# Sequence changes in a nanobody directed at a CheW-like protein

The target is a CheW-like domain-containing protein from Thermodesulfobacterium, possibly a single domain of it.

Target sequence: MKRIGSLQNFITVLPSNEKFLVLIDYPQLIDLEKLLKVKLGVTHEKKKRPAILWKEAEESKEFFYLVFLTASKKTSVSVDLDFCPNKNSLCKKFWFYRNSYVFQTLDQKLLAVKIKDVALISKIIYCGFCEDLDHLNKMNFIEI

Starting nanobody, numbered sequentially along the chain: EVQLVESGGGLVQAGGSLRLSCVASGITLKRDILAWYRQPPGNERDWVATIYKENTDYADSVKGRFTVSRDNAKNTLYLQMNSLEPEDTATYYCWDLNNDIWGQGTLVTVSS

A model of the two together, with the target as the first chain:
């Protein structure tokens, strides 16, 4: 990945409380697996995982929310990616026309994360703008 | 029919200034995330600046010297480059992230 779509180049200009489709590449997935002590389904070095990202400003601090997605139809919260219609060329390879679900850990918990340190997400790839995903706001976030 | 066209590049002495323009046709830039990238000879494209609405950000190497701006009436993205250094020599590209369209680039050469 040549960094052209890296979130670090856009994160400060993105508006608060708007949701974005992002793509987490293999090197970052391994780092996140170690940090969160979970398995993210990384079976090969080309594995990528979609997620929904937004930021929230509270006084002088920003927090970042990351909700991991999967195609598995287990009993999970659905995310209709038709609400993320415009995807840039860095993400075109991935089929985003089917419903997705919030990723579940092996112990069946929904994987949603609240992040203070922007360095943890700086290399995630921005894909496109999303609407109508406000139901994700009320998930139980793991703070890291 | 949809395109971005950069202009304003050229040869300039170190310490000088240039203003690059990126004019869009077939799309409207007003609500888009827009960026400038540059490609030094023989290297990969490097991020320079991003603008979305009134919000801007810059690579550390250009902060304080470069200013990105937009004129919605002219559907044009600008990069004002001041205090140019030989290390700024590159082909400069504009990118509309929402439509995933790149310009063809404009060459800036900064001589010592």
């Amino acid at each position: 990945m040549k960094r052209i779509g890296s979130l670090q180049n856009f994160i400060t200009v993105l508006p608060s409380n708007e949701k974005f489709l992002v793509l987490i590449d293999y090197p970052q997935l391994i780092d996140l697996e170690k940090l969160l002590k979970v398995k993210l389904g990384v079976t090969h070095e080309k594995k990528k995982r979609p997620a929904i990202l937004w930021k929230e400003a509270e006084e002088s601090k920003e927090f970042f929310y990351l909700v991991f997605l999967t195609a598995s139809k287990k009993t999970s919260v659905s995310v209709d990616l038709d609400f993320c219609p415009n995807k840039n060329s860095l993400c075109k390879k991935f089929w985003f026309y089917r419903n997705s679900y919030v990723f579940q850990t092996l112990d069946q918990k929904l994987l949603a994360v609240k992040i203070k340190d922007v360095a943890l997400i700086s290399k995630i790839i921005y894909c496109g703008f999303c609407e109508d995903l406000d139901h994700l706001n009320k998930m139980n976030f793991i703070e890291i | 029919e949809v395109q971005l066209v950069e202009s304003g590049g050229g040869l300039v002495q170190a310490g000088g200034s240039l203003r690059l323009s990126c004019v869009a046709s077939g799309i409207t830039l007003k609500r888009d995330i827009l960026a400038w990238y540059r490609q030094p000879p023989g290297n990969e494209r490097d991020w320079v600046a991003t603008i979305y609405k009134e919000n801007t950000d810059y690579a550390d190497s250009v902060k304080g010297r470069f200013t990105v701006s937009r004129d919605n009436a002219k559907n044009t993205l600008y990069l004002q480059m001041n205090s140019l250094e030989p290390e700024d020599t590159a082909t400069y590209y504009c990118w509309d992230l929402n439509n995933d369209i790149w310009g063809q680039g404009t060459l800036v050469t900064v001589s010592s």

The effect of each change is inferred from predicted complexes, so structures and outcomes alike are computed rather than measured.

1. D57N is strongly disfavored by the calculation. In the starting design, Asp57 of the nanobody's CDR2 hydrogen-bonds to and rests against Thr12, in a helix of the target. With asparagine, the complex cannot be modelled reliably. The two side chains are similar in size, which suggests that the charge or the paired acceptor oxygens of aspartate matter here.

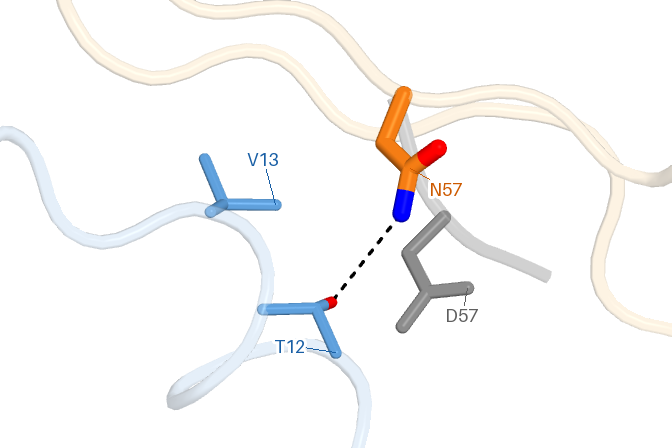
D57N near target Thr12 and Val13, with the old side chain in gray, the new one in orange and target residues in blue. In every panel, a dashed line is a polar contact in that particular model; the description keeps to bonds found in a majority of the models.

2. T56P is expected to hurt. Thr56 of CDR2 only grazes target Val13, and the variant has no dependable placement. So small a contact explains little, although proline may distort the backbone between the nanobody's Asn55 and Asp57, both of which hydrogen-bond to the target.

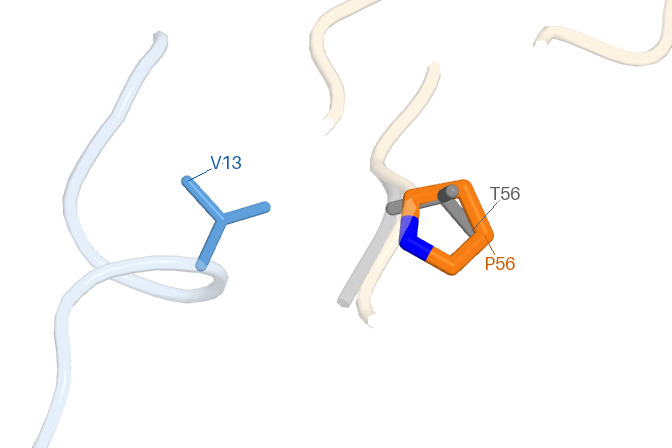
T56P, overlaid on the earlier pose, beside target Val13.

3. With Y52F/D57N, the modelled interface deteriorates sharply, and the nanobody's position becomes uncertain. Tyr52 of CDR2 originally lies against target Val13 and Pro15, while Asp57 engages Thr12. Because D57N is very damaging alone, this pair says little about phenylalanine.

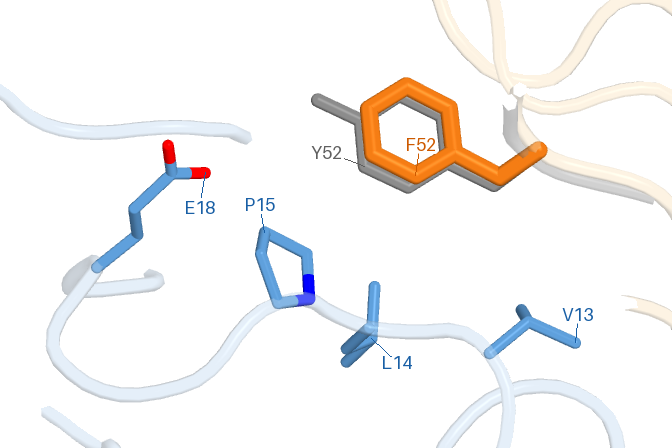
Y52F, overlaid on the earlier pose, with target Val13, Leu14, Pro15 and Glu18.

4. Y52I is predicted to diminish binding greatly. The tyrosine ring offers a broad face to target Val13 and Pro15, whereas the isoleucine variant yields no trustworthy arrangement. A shorter, branched side chain with no polar tip is probably a poor fit for this surface.

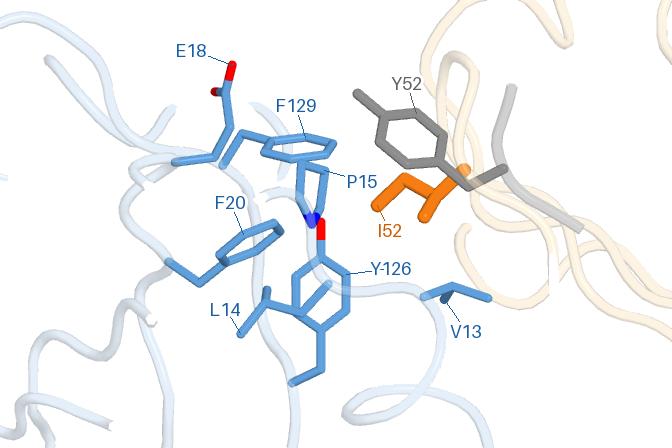
Y52I amid target Val13, Leu14, Pro15, Glu18, Phe20, Tyr126 and Phe129.

5. The calculation disfavors Y52H, though less severely than isoleucine. Histidine retains a flat ring, but it is smaller and more polar, and may cover target Val13 and Pro15 less well than tyrosine. Its own contacts are too uncertain to describe.

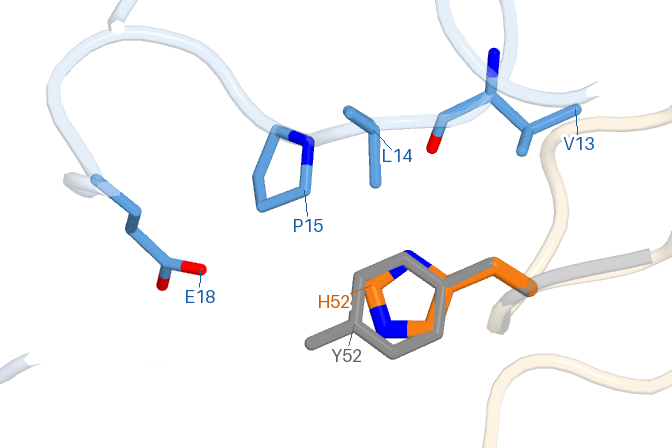
Y52H, overlaid on the earlier pose, near target Val13, Leu14, Pro15 and Glu18.

6. D57N/D100N is expected to hurt considerably. Besides altering the partner of target Thr12, it neutralizes Asp100 of CDR3, which touches target Asn88 and Ser89 and hydrogen-bonds to Ser89, including its backbone. No reliable complex emerges. D57N could account for the loss by itself, leaving the effect of D100N unresolved.

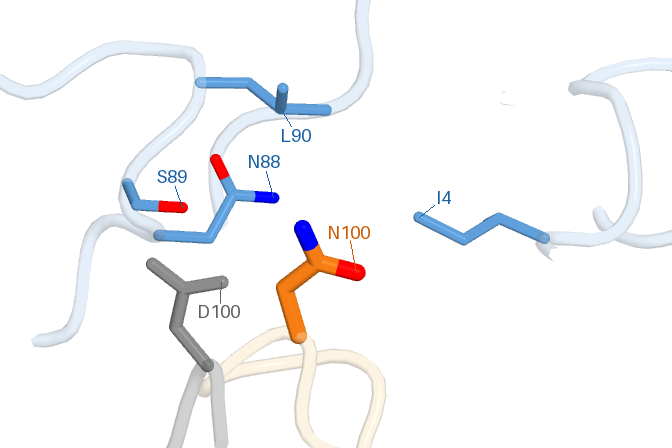
D100N with target Ile4, Asn88, Ser89 and Leu90.

7. T50F makes the modelled interface deteriorate markedly. Thr50 of CDR2 hydrogen-bonds to the backbone of target Asn9 and sits against Phe10 and Val13. The variant cannot be positioned with confidence, plausibly because a phenyl ring is too bulky for the space, however hydrophobic its neighbors.

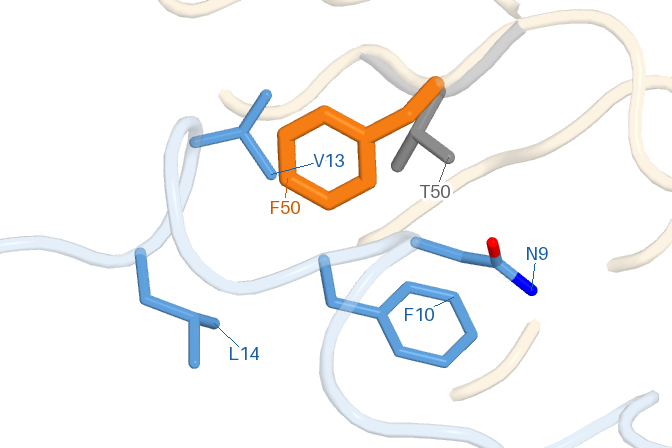
T50F, overlaid on the earlier pose, among target Asn9, Phe10, Val13 and Leu14.

8. N98S is favored by the calculation. Asn98 of CDR3 brushes target Asn86, and the smaller serine instead brushes Asn88 and Tyr126. These marginal contacts do not explain the gain. The variant replaces the starting sequence as the working design.

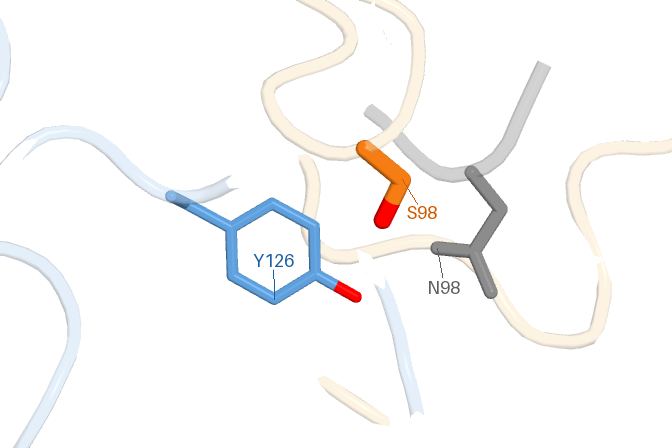
N98S beside target Tyr126.

9. Y52F, now on the Ser98 background, is predicted to diminish binding. In the working design, Tyr52 contacts target Val13, Leu14 and Pro15 and hydrogen-bonds to Glu18. Phenylalanine keeps Val13 and Pro15 and reaches Phe20 and Phe129, but gives up Leu14 and the hydrogen bond. A new salt bridge between nanobody Asp32 and target Lys87 does not compensate. Together with the isoleucine and histidine results, this suggests that the site prefers both a large ring and a hydroxyl.

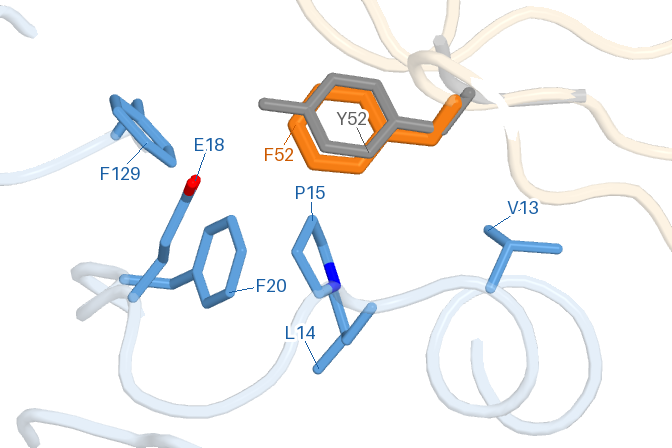
Y52F with target Val13, Leu14, Pro15, Glu18, Phe20 and Phe129.

10. With T50P/D100I, the modelled interface improves greatly, and the nanobody shifts on the target. Pro50 gives up threonine's hydrogen bond to the target Asn9 backbone and nestles against Phe10 as well as Val13. Ile100 loses aspartate's hydrogen bond to target Ser89 but stays against Asn88 and Leu90. In CDR1, Arg31 now meets target Phe129 and forms a salt bridge with Glu131, while Ala35 reaches Phe10. Compact nonpolar side chains may seat the nanobody better, although neither change can be credited separately. Both enter the working design.

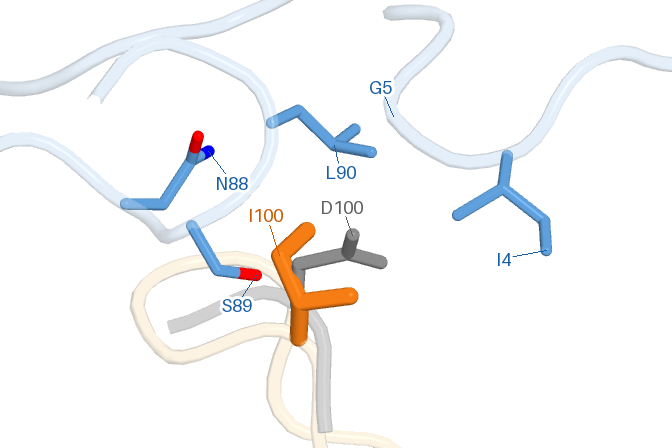
D100I near target Ile4, Gly5, Asn88, Ser89 and Leu90.

11. R31A is expected to hurt substantially. Arg31 lies along target Phe129 and pairs with Glu131, whereas alanine makes no persistent contact. The long, positively charged side chain appears to be an important anchor in the shifted pose.

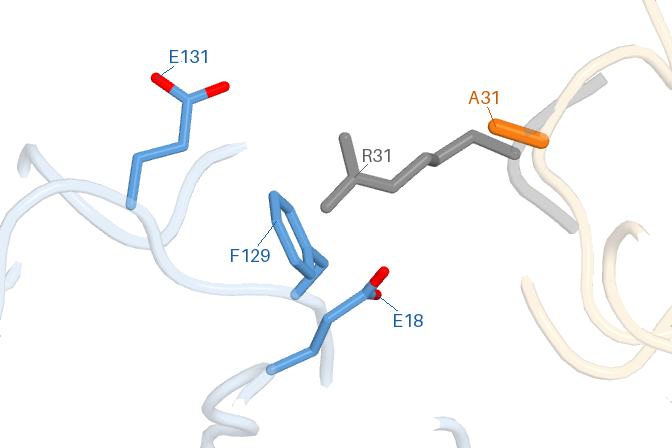
R31A with target Glu18, Phe129 and Glu131.

12. For L97R, the calculation is heavily unfavorable. Leu97 of CDR3 fits against target Gly5, Phe10 and Tyr126, and with arginine the model finds no convincing placement. Burying a long, charged side chain in this largely nonpolar site is likely to be costly.

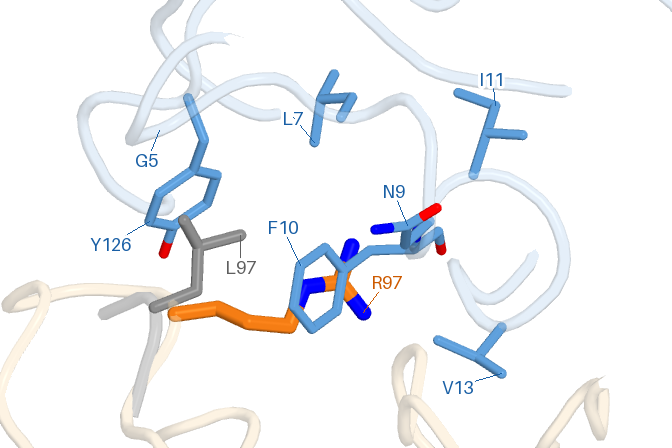
L97R, overlaid on the earlier pose, with target Gly5, Leu7, Asn9, Phe10, Ile11, Val13 and Tyr126.

13. T56A is predicted to diminish binding sharply. Alanine, like threonine, only skims target Val13, so direct contact does not account for the result. Elsewhere, nanobody Ala35 and Trp95 both lose their hold on target Phe10. Since proline is also disfavored here, threonine may support a CDR2 conformation that positions the wider binding face.

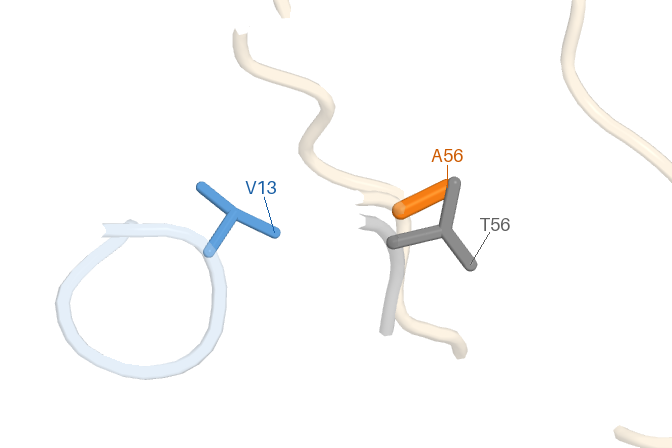
T56A beside target Val13.

14. Under W95L/N99L, both in CDR3, the modelled interface deteriorates severely. Trp95 spans target Ile4 and Phe10, but Leu95 keeps no stable contact. Position 99 remains peripheral, trading a light touch on target Ser89 for one on Lys87. Nanobody Trp102 picks up Ile4, while Ala35 loses Phe10. Removal of the large indole ring is the likelier cause, though the changes are not tested apart.

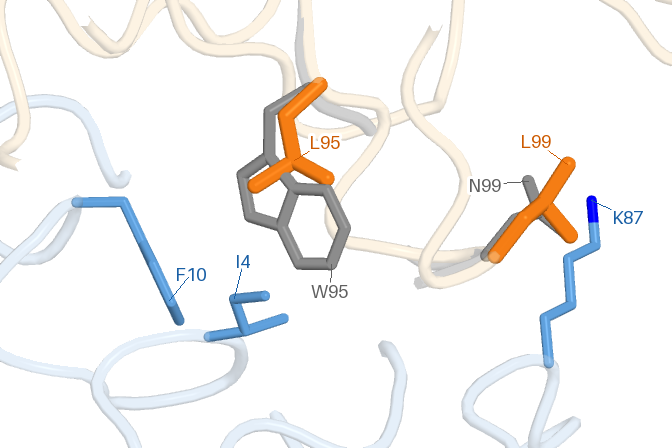
W95L/N99L with target Ile4, Phe10 and Lys87.

15. R31T is strongly disfavored by the calculation, and the complex is left poorly defined. Threonine is polar, but it has neither the reach nor the charge that arginine brings to target Phe129 and Glu131. The result agrees with that for alanine.

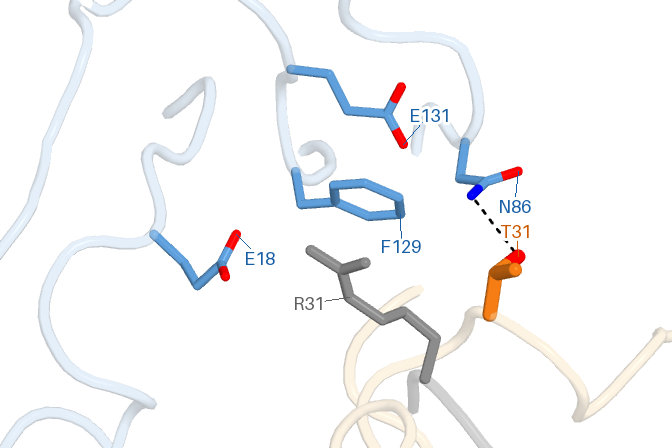
R31T near target Glu18, Asn86, Phe129 and Glu131.

16. I33M is predicted to boost binding. Ile33 of CDR1 contacts target Phe10 and Tyr126, and methionine keeps both while extending to Leu14 and Phe20. Nanobody Tyr52 also gains packing against target Glu18. The longer, flexible side chain probably fills this hydrophobic hollow more completely, and it is adopted into the working design.

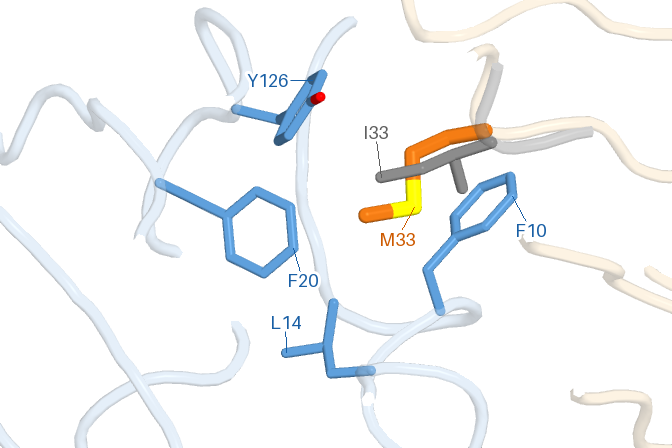
I33M among target Phe10, Leu14, Phe20 and Tyr126.

17. K53N is expected to hurt badly. Lys53 of CDR2 forms a salt bridge with target Glu18, which the shorter, neutral asparagine cannot reproduce. The variant has no well-defined binding mode, consistent with a need for positive charge at this position.

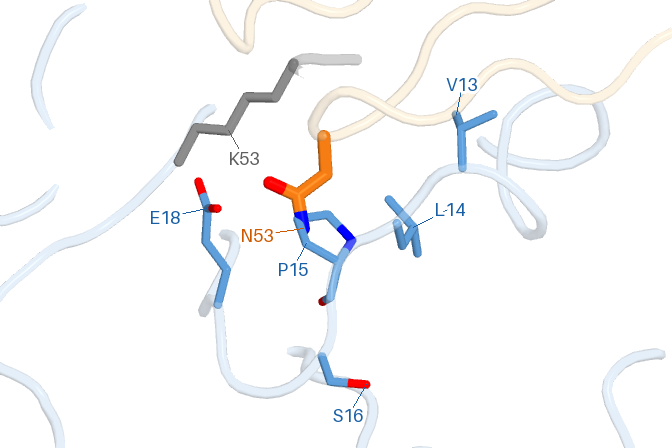
K53N, overlaid on the earlier pose, with target Val13, Leu14, Pro15, Ser16 and Glu18.

The best design overall carries I33M/T50P/N98S/D100I. Its interface is predicted with confidence, and the calculation favors it over the starting nanobody by a wide margin.

Final sequence: EVQLVESGGGLVQAGGSLRLSCVASGITLKRDMLAWYRQPPGNERDWVAPIYKENTDYADSVKGRFTVSRDNAKNTLYLQMNSLEPEDTATYYCWDLSNIIWGQGTLVTVSS

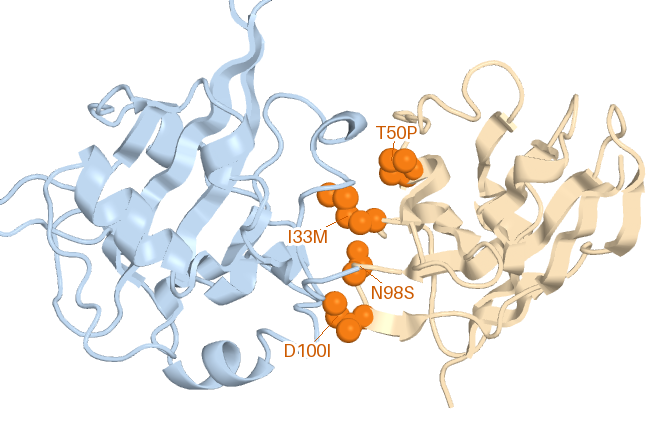
The final complex, with the target in pale blue, the nanobody in pale orange and side chains that differ from the start as orange spheres.

The predictions favor a binder that surrounds target Phe10 with nonpolar side chains, here Met33, Ala35, Pro50, Trp95 and Leu97. Position 33 benefits from a flexible chain that reaches target Leu14 and Phe20, position 50 appears to need a compact residue, and position 95 probably needs a large ring. Ile100, favored together with Pro50, extends this surface to target Ile4 and Leu90. Serine is preferred to asparagine at position 98, for reasons the contacts leave open.

Around this core, the predictions favor specific polar partners: Arg31 for target Glu18 and Glu131, Lys53 and the Tyr52 hydroxyl for Glu18, and Asp57 for Thr12. Nanobody Tyr37 and Asn55 add hydrogen bonds to target Asn9 and the Val13 backbone, though neither is varied. The changes to avoid are those that remove the charge at binder position 31, 53 or 57, add a charge at 97, add a bulky ring at 50, or replace Tyr52. Thr56 is also best retained, despite how little of the target it touches.